A tyrosine standing out from a β-strand is the most distinctive residue of this site, which spreads across a sheet and its neighbouring loops on an N-acetyltransferase from a Rhodospirillaceae bacterium. The binder is an antibody Fv.

Target sequence: MDDTTIRVINDDTVVIANDNTTIGYATFEKASGTLSYIFVNPAFRRRGYGARLLAASEKEAKKPLKPAEPISPLGRKFFSIIAKV

Starting design: VH: DVQLQESGPSLVKPSQTLSLTCSVTGDTLGVPMLSWIRKFPGNRLEYMGFVLLDGNTYYNPSLKSRISITRDTSKNQYYLDLNSVTTEDTATYYCANRSLYYWGQGTLVTVSA VL: DIVLTQSPATLSVTPGNSVSLSCRASQSISTSLHWYQQKSHESPRLLIKYASTLVSGIPSRFSGSGSGTDFTLSINSVETEDFGMYFCQQRYSKPPTFGGGTKLEIK

In silico complex, binder last:
Amino acid sequence: MDDTTIRVINDDTVVIANDNTTIGYATFEKASGTLSYIFVNPAFRRRGYGARLLAASEKEAKKPLKPAEPISPLGRKFFSIIAKV
Amino acid sequence: DVQLQESGPSLVKPSQTLSLTCSVTGDTLGVPMLSWIRKFPGNRLEYMGFVLLDGNTYYNPSLKSRISITRDTSKNQYYLDLNSVTTEDTATYYCANRSLYYWGQGTLVTVSA
Amino acid sequence: DIVLTQSPATLSVTPGNSVSLSCRASQSISTSLHWYQQKSHESPRLLIKYASTLVSGIPSRFSGSGSGTDFTLSINSVETEDFGMYFCQQRYSKPPTFGGGTKLEIK
């Protein structure tokens, strides 16, 4: 039923996927402690995947992550969604 | 594993558009971001830009008016268009993932009359 | 743009000896400095990420150090397959930029 996987790629990217599609991804720069891009497939939004992407990214970076400056349109949308939770 | 391969013409005339394709095979779910890089004669490398899975792009400001990077998700293909080329655009062109860990083999494009 | 200056431009070494390659950034990039090897007619290969982290599958004779503006790639006991070009790259600030390269060649 829940066949999602979380993958960390090269210490700078987290991907969540199931057998059929990419559910979402996040990119980060751990040296500066920033989250650069985040995306969740619209069909999977509001199910906590954005928060899971952030958590996995912070686990890999071993520190909290903040949005990269300037904030991208996707980064702004993500942080707005997180704030409503 | 991921495999990346560039394709397109090896010769382009000045003022034309250079158009290349990057084909991604294997673990395509592991490439949410596709980058283009070029290496000039003399071993200078330049990061050109990227496209994300959602279609958003970043372009190096040095190229912003001339570059377009797009994708076709149904084909796992990514495209580089560089407009109004000159002989200074002669280079080996590579596609790669975000961290520049997976690279294509590169394709030499010569811009010559 | 952040400029990465590599030195020397060419480094001649007898196999079995050790070498160090320098990369200097025009401003602090913390540890966001990555090292690549490129041999003739091959694509670049990532060796070291984040200044000092050895990439899986890269021989342990390679190591990296530094932070801020001064970085070093070291090769302990150079082997014949190590000859080629070496590039540093930063991703701290956009655009990502590369150093001008160091050619490692047989003495």

Numbering is sequential along each chain, so the tyrosine is target Y25. Binder residues are marked heavy-chain or light-chain, and all others belong to the target. Every structure and binding change here is computed from modelled interfaces rather than measured. Each step mutates the template, meaning the best design so far.

Q: Heavy-chain R98, in CDR-H3, forms a salt bridge with D12 and rests against T27. How does R98Y affect the binder?

A: It probably outperforms the starting design by a wide margin, and becomes the template. The tyrosine lies against D12 and T27 and hydrogen-bonds to T27. A rigid ring with a polar tip seems worth more here than the salt bridge.

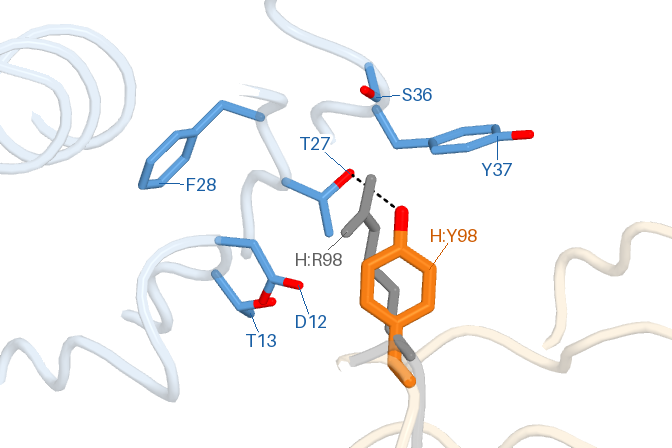
Heavy-chain R98Y near D12, T27 and Y37, with the old side chain gray, the new one orange and target residues blue. In every panel, a dashed line is a polar contact in that particular model; some don't hold up in repeat predictions, and the text doesn't count them.

Q: Heavy-chain G30 grazes R7, I9 and N10, while light-chain R91 now only brushes E29. With heavy-chain G30A and light-chain R91K, is predicted binding stronger or weaker?

A: Stronger, and both mutations carry forward. The alanine stays at the fringe, while the lysine forms a salt bridge with D12. Restoring a charged partner for D12 plausibly helps, though neither mutation is tested alone.

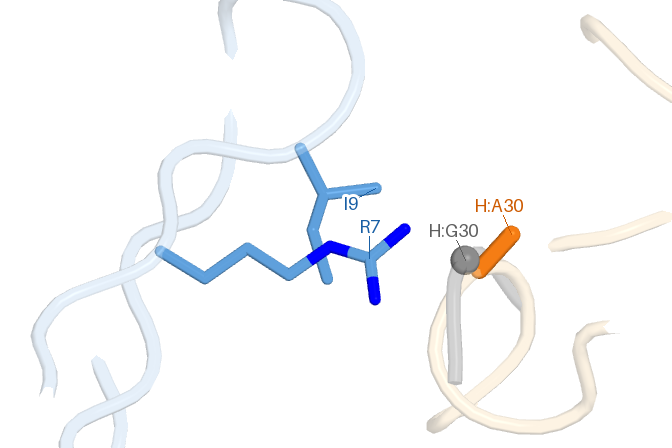
Heavy-chain G30A beside R7 and I9.

Q: Heavy-chain L52 leans on Y25 and Y37, and heavy-chain Y98 contacts D12 and hydrogen-bonds to T27. What is the net effect of heavy-chain L52R and Y98F?

A: A predicted net loss, so the template stays. The arginine hydrogen-bonds to Y25 and still meets Y37. The phenylalanine keeps its neighbours but has no hydroxyl to bond with T27. That loss, or a long charged side chain beside the target tyrosines, could be responsible.

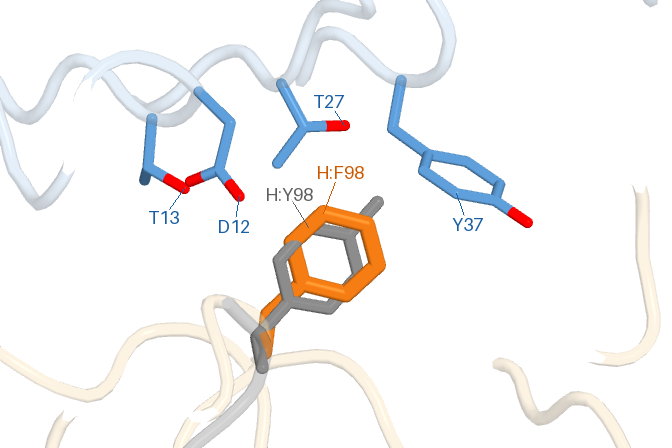
Heavy-chain Y98F with D12, T13, T27 and Y37.

Q: Heavy-chain S99 touches N10 and hydrogen-bonds to D12, and light-chain Y92 rests on S32. Is there any binding benefit from heavy-chain S99T with light-chain Y92F?

A: None; the pair is predicted to be a large liability. The threonine touches both N10 and D12, but its hydrogen bond moves to N10. The phenylalanine still meets S32. Leaving the D12 carboxylate without that bond may contribute.

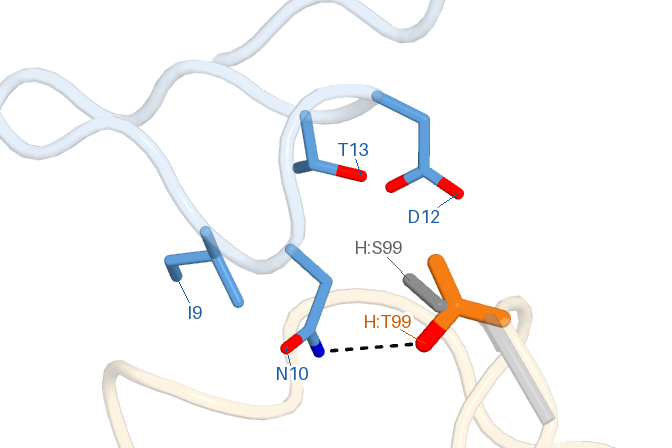
Heavy-chain S99T among I9, N10, D12 and T13.

Q: Heavy-chain N56 skims Y37, while heavy-chain Y101 touches N10 and hydrogen-bonds to D11. Do heavy-chain N56H and Y101R give a stronger binder than the template, or a weaker one?

A: A much weaker one, by prediction. The histidine settles against Y37, and the arginine keeps N10 but makes no bond to D11. Hydrogen bonds from heavy-chain N97 to N10 and heavy-chain Y98 to T27 also vanish, suggesting that CDR-H3 is unsettled.

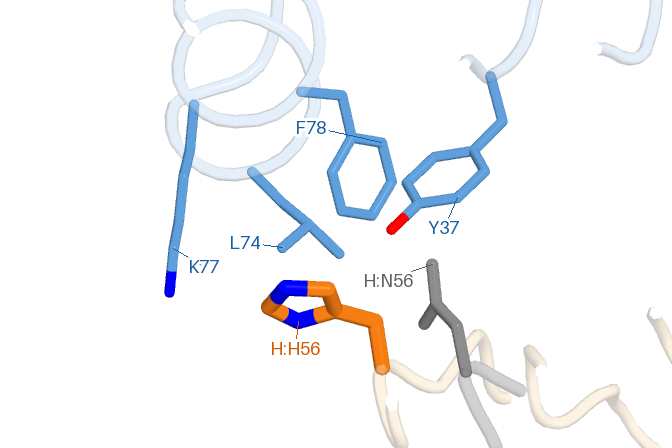
Heavy-chain N56H with Y37, L74, K77 and F78.

Q: Heavy-chain P32 sits against I9, and light-chain T31 lightly touches A31. How do heavy-chain P32D and light-chain T31S affect the binder?

A: It probably falls far below the template. The serine behaves much like the threonine, but the aspartate has no lasting hold on the target. A carboxylate is likely a poor match for the nonpolar I9 and V15.

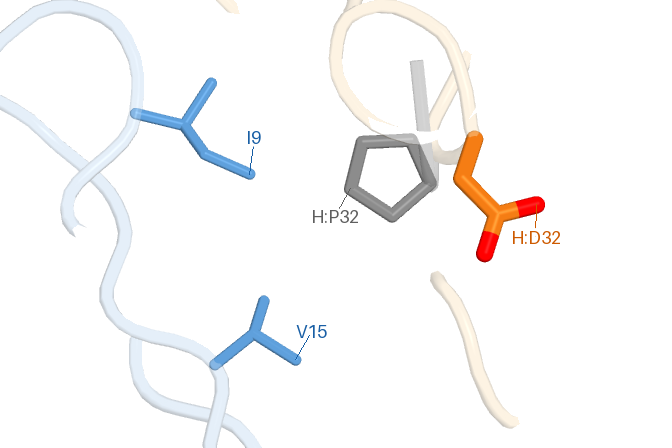
Heavy-chain P32D near I9 and V15.

Q: Heavy-chain L52 contacts Y25 and Y37, and heavy-chain D54 hydrogen-bonds to Y25 and touches F39. With heavy-chain L52F and D54S, is binding stronger or weaker?

A: Much weaker, the model predicts. The phenylalanine meets both tyrosines, but the serine keeps only F39, and heavy-chain Y98 loses its bond to T27. The short serine may fail to reach Y25, and the added ring may crowd the site.

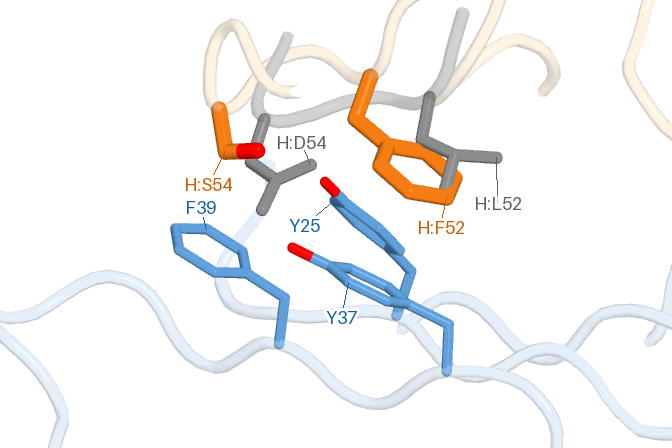
Heavy-chain L52F and D54S facing Y25, Y37 and F39.

Q: Heavy-chain L52 lies against Y25 and Y37, whereas light-chain I29 makes no regular contact. What is the net effect of heavy-chain L52T and light-chain I29V?

A: A predicted net gain, and both join the template. The threonine keeps both tyrosines, and the valine stays off the target. The heavy-chain L53 backbone now hydrogen-bonds to Y25, and heavy-chain P32 shifts from I9 to V15 and Y25. A smaller side chain may let CDR-H2 sit closer, although the valine could matter indirectly.

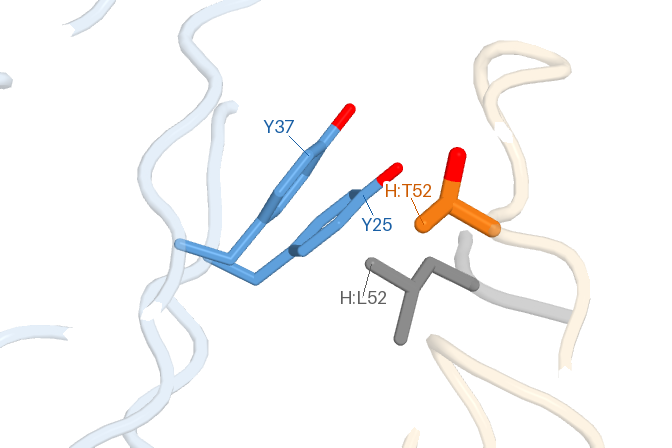
Heavy-chain L52T with Y25 and Y37.

Q: Heavy-chain F50 has no persistent contact in this template, and heavy-chain N56 rests against Y37 and hydrogen-bonds to it. Any binding benefit from heavy-chain F50M with N56D?

A: None; the model counts them a liability. The aspartate preserves the Y37 interactions and the methionine stays clear of the target. Heavy-chain D54 slips off the Y37 ring, but the contacts offer no clear explanation.

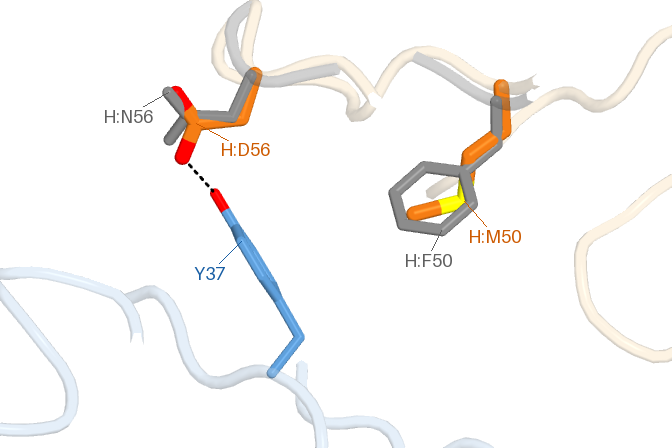
Heavy-chain F50M and N56D near Y37.

Q: Heavy-chain P32 covers V15 and Y25, while light-chain V55 does not engage the target. Do heavy-chain P32V and light-chain V55M make a stronger binder or a weaker one?

A: Neither; predicted binding is about equivalent, and the template stays. The new valine keeps both partners and the methionine finds none. A compact nonpolar side chain seems sufficient over V15. Added hydrogen bonds from heavy-chain Y101 to D11 and heavy-chain Y102 to N10 bring no overall gain.

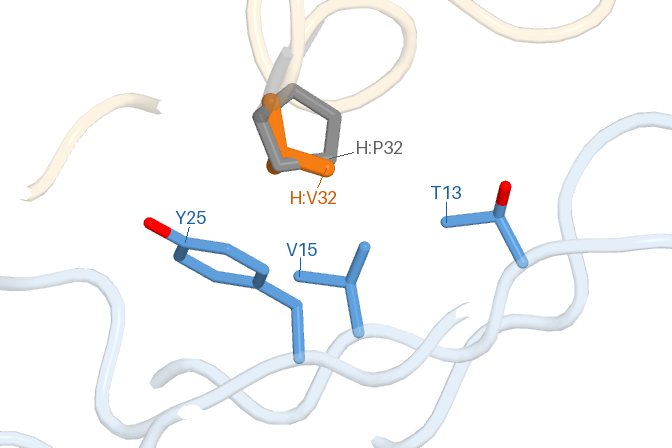
Heavy-chain P32V with T13, V15 and Y25.

Q: Heavy-chain A30 brushes R7 and I9, and heavy-chain M33 lies against T27 and Y37. How do heavy-chain A30L and M33F affect the binder?

A: It probably matches the template, which is retained. The leucine reaches I9 and the phenylalanine adds Y25 to the methionine's partners, but heavy-chain T52 loses Y25. The extra bulk may simply trade one contact for another.

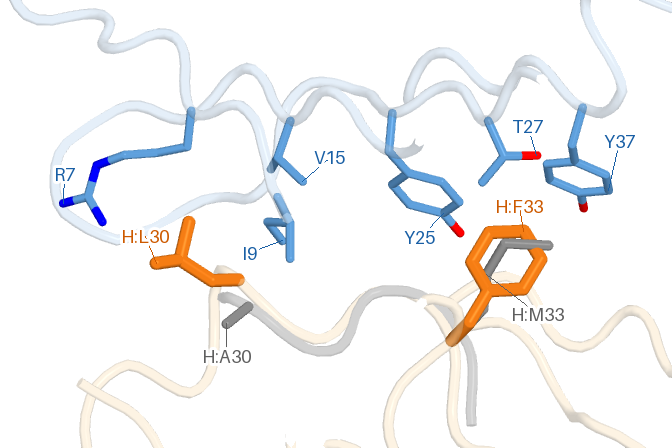
Heavy-chain A30L and M33F across I9, Y25, T27 and Y37.

Q: Heavy-chain S99 touches N10 and hydrogen-bonds to D12, and light-chain S32 hydrogen-bonds to E29. With heavy-chain S99Q and light-chain S32P, is binding stronger or weaker?

A: Far weaker in the prediction. The glutamine touches D12 but bonds to T13 instead, the proline lets go of E29, and the binder shifts on the target. Both serines probably serve as short hydrogen-bond donors to carboxylates, a job neither replacement takes over.

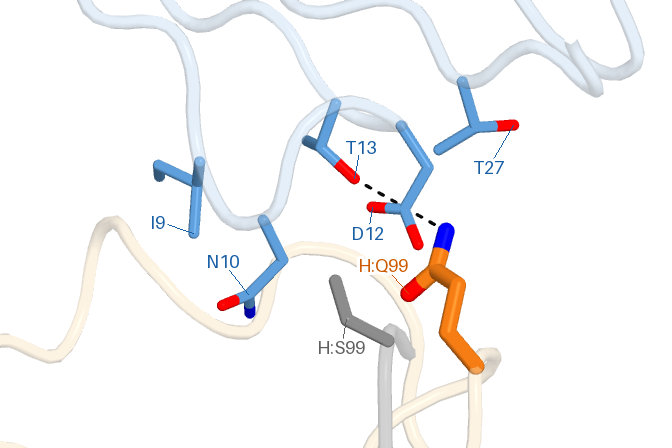
Heavy-chain S99Q among N10, D12, T13 and T27.

Q: Heavy-chain L29 contacts A17 and N20. Heavy-chain D54 bonds to Y25 through backbone and side chain, bonds to Y37 and touches F39. What is the net effect of heavy-chain L29S and D54Q?

A: A net loss is expected. The serine swaps the leucine's packing for a hydrogen bond to R7. The glutamine keeps F39 and a side-chain bond to Y25, but Y37 and the CDR-H2 backbone bonds to Y25 are lost. Aspartate may have the length and charge best suited to linking the tyrosines.

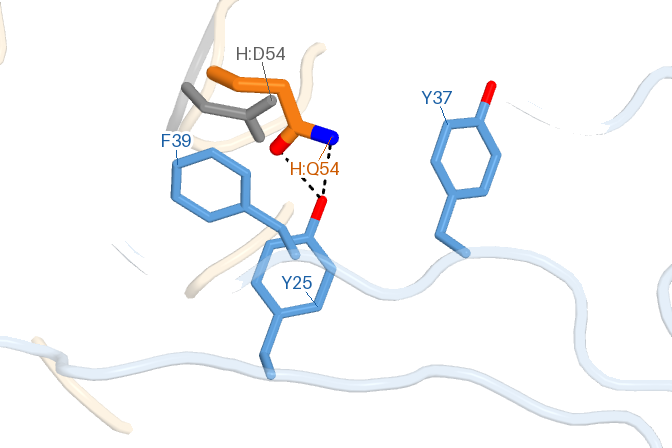
Heavy-chain D54Q facing Y25, Y37 and F39.

Q: Heavy-chain N97 grazes I9, and light-chain Y92 covers A31 and S32. Any binding benefit from heavy-chain N97G with light-chain Y92R?

A: None; a large loss is predicted. The glycine leaves the target, the arginine keeps only S32, and heavy-chain Y98 comes away from D12. Glycine may loosen CDR-H3, and arginine may cover the target loop less well than a flat ring.

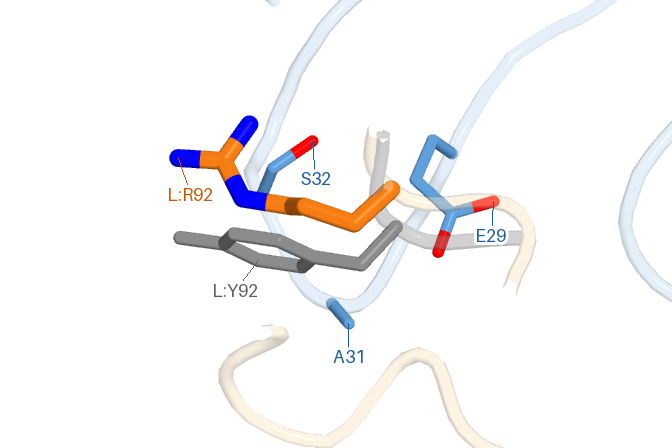
Light-chain Y92R near E29, A31 and S32.

Q: Heavy-chain N56 touches Y37 and hydrogen-bonds to it. Does heavy-chain N56D alone give a stronger binder or a weaker one?

A: Neither; it is predicted to bind about equivalently, so the template stands. The similarly shaped aspartate keeps both interactions, though heavy-chain D54 again slips off the Y37 ring. This points to heavy-chain F50M in the earlier paired loss, perhaps because the phenylalanine supports the binder's own structure.

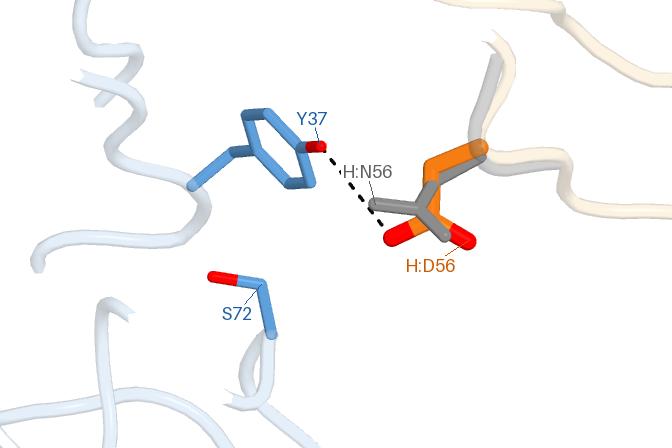
Heavy-chain N56D with Y37 and S72.

Q: Heavy-chain P32 rests on V15 and Y25, and heavy-chain T52 on Y25 and Y37. How do heavy-chain P32S and T52I affect the binder?

A: It probably underperforms the template by a long way. The serine only skims V15 and Y25, the isoleucine loses Y37, and heavy-chain D54 stops bonding to Y25. Either change could be costly, as both echo earlier losses involving a polar residue at heavy-chain 32 or a bulkier one at 52.

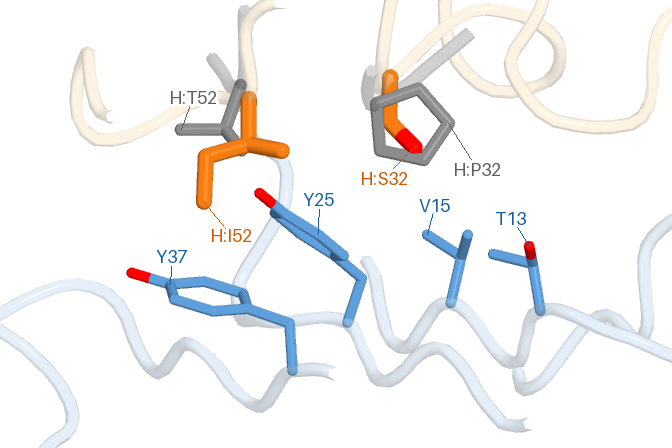
Heavy-chain P32S and T52I with V15, Y25 and Y37.

Q: Heavy-chain Y98 lies against D12 and T27, and light-chain Y92 against A31 and S32. With heavy-chain Y98S and light-chain Y92H, is binding stronger or weaker?

A: Much weaker, as modelled. The serine makes only glancing contact with T13 and T27, and the histidine disengages. New contacts from light-chain Y50 to E29 and A31 do not compensate. The smaller residues presumably leave bare the surface that the tyrosines cover.

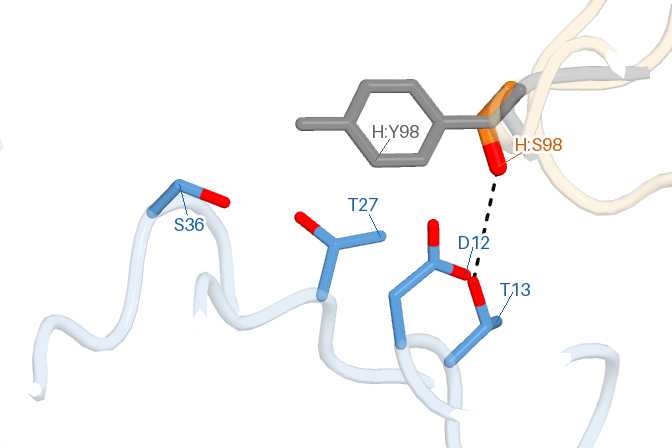
Heavy-chain Y98S with D12, T13, T27 and S36.

Q: Light-chain Y50 rests against E29 and K30. What is the net effect of light-chain Y50W?

A: A predicted net loss, leaving the template unchanged. The tryptophan keeps both partners and also reaches D11 and A31, so lost contact does not explain the result. Its larger ring may shield charged groups from water without pairing with them.

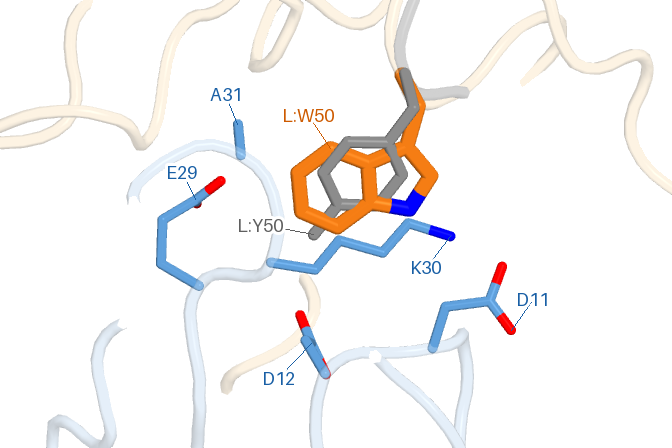
Light-chain Y50W among D11, E29, K30 and A31.

The best design overall carries heavy-chain G30A, L52T and R98Y with light-chain I29V and R91K. It is predicted to bind far better than the start, through a confidently modelled interface.

Final design: VH: DVQLQESGPSLVKPSQTLSLTCSVTGDTLAVPMLSWIRKFPGNRLEYMGFVTLDGNTYYNPSLKSRISITRDTSKNQYYLDLNSVTTEDTATYYCANYSLYYWGQGTLVTVSA VL: DIVLTQSPATLSVTPGNSVSLSCRASQSVSTSLHWYQQKSHESPRLLIKYASTLVSGIPSRFSGSGSGTDFTLSINSVETEDFGMYFCQQKYSKPPTFGGGTKLEIK

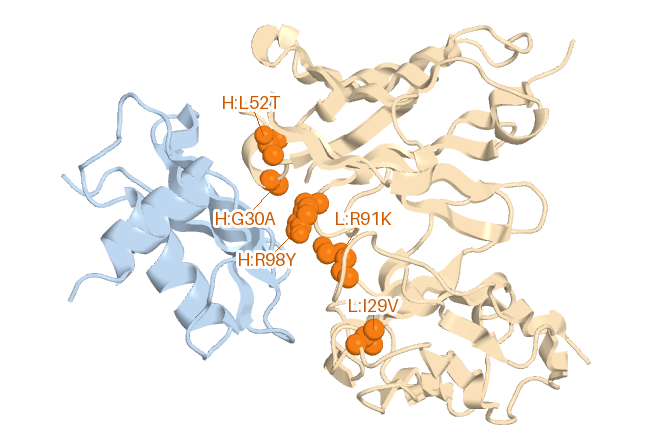
The final complex, with the target pale blue, the binder pale orange and side chains that differ from the start as orange spheres.

On the target's sheet, the predictions favor tyrosine at heavy-chain 98, against D12 and T27, which is the clearest single gain. Around Y25, Y37 and F39 they favor a compact CDR-H2, with threonine at heavy-chain 52, aspartate at 54 and asparagine or aspartate at 56. Over V15, heavy-chain 32 does best small and nonpolar, as proline or valine.

At the target's loops, the favored partners are positive charges and short hydrogen-bond donors: light-chain K91 and heavy-chain S99 for D12, light-chain K49 for D11 and light-chain S32 for E29. Tyrosines at light-chain 50 and 92 and heavy-chain 101 cover these loops, while heavy-chain D27 pairs with R7.

The predictions argue against bulk at heavy-chain 52, polar residues at heavy-chain 32, tryptophan at light-chain 50, and replacing heavy-chain F50, D54, Y98 or S99 or light-chain Y92. Most of these cautions come from paired mutations, so individual blame is uncertain. Extra contact alone is not enough, and the favored designs keep their hydrogen bonds to Y25 and D12.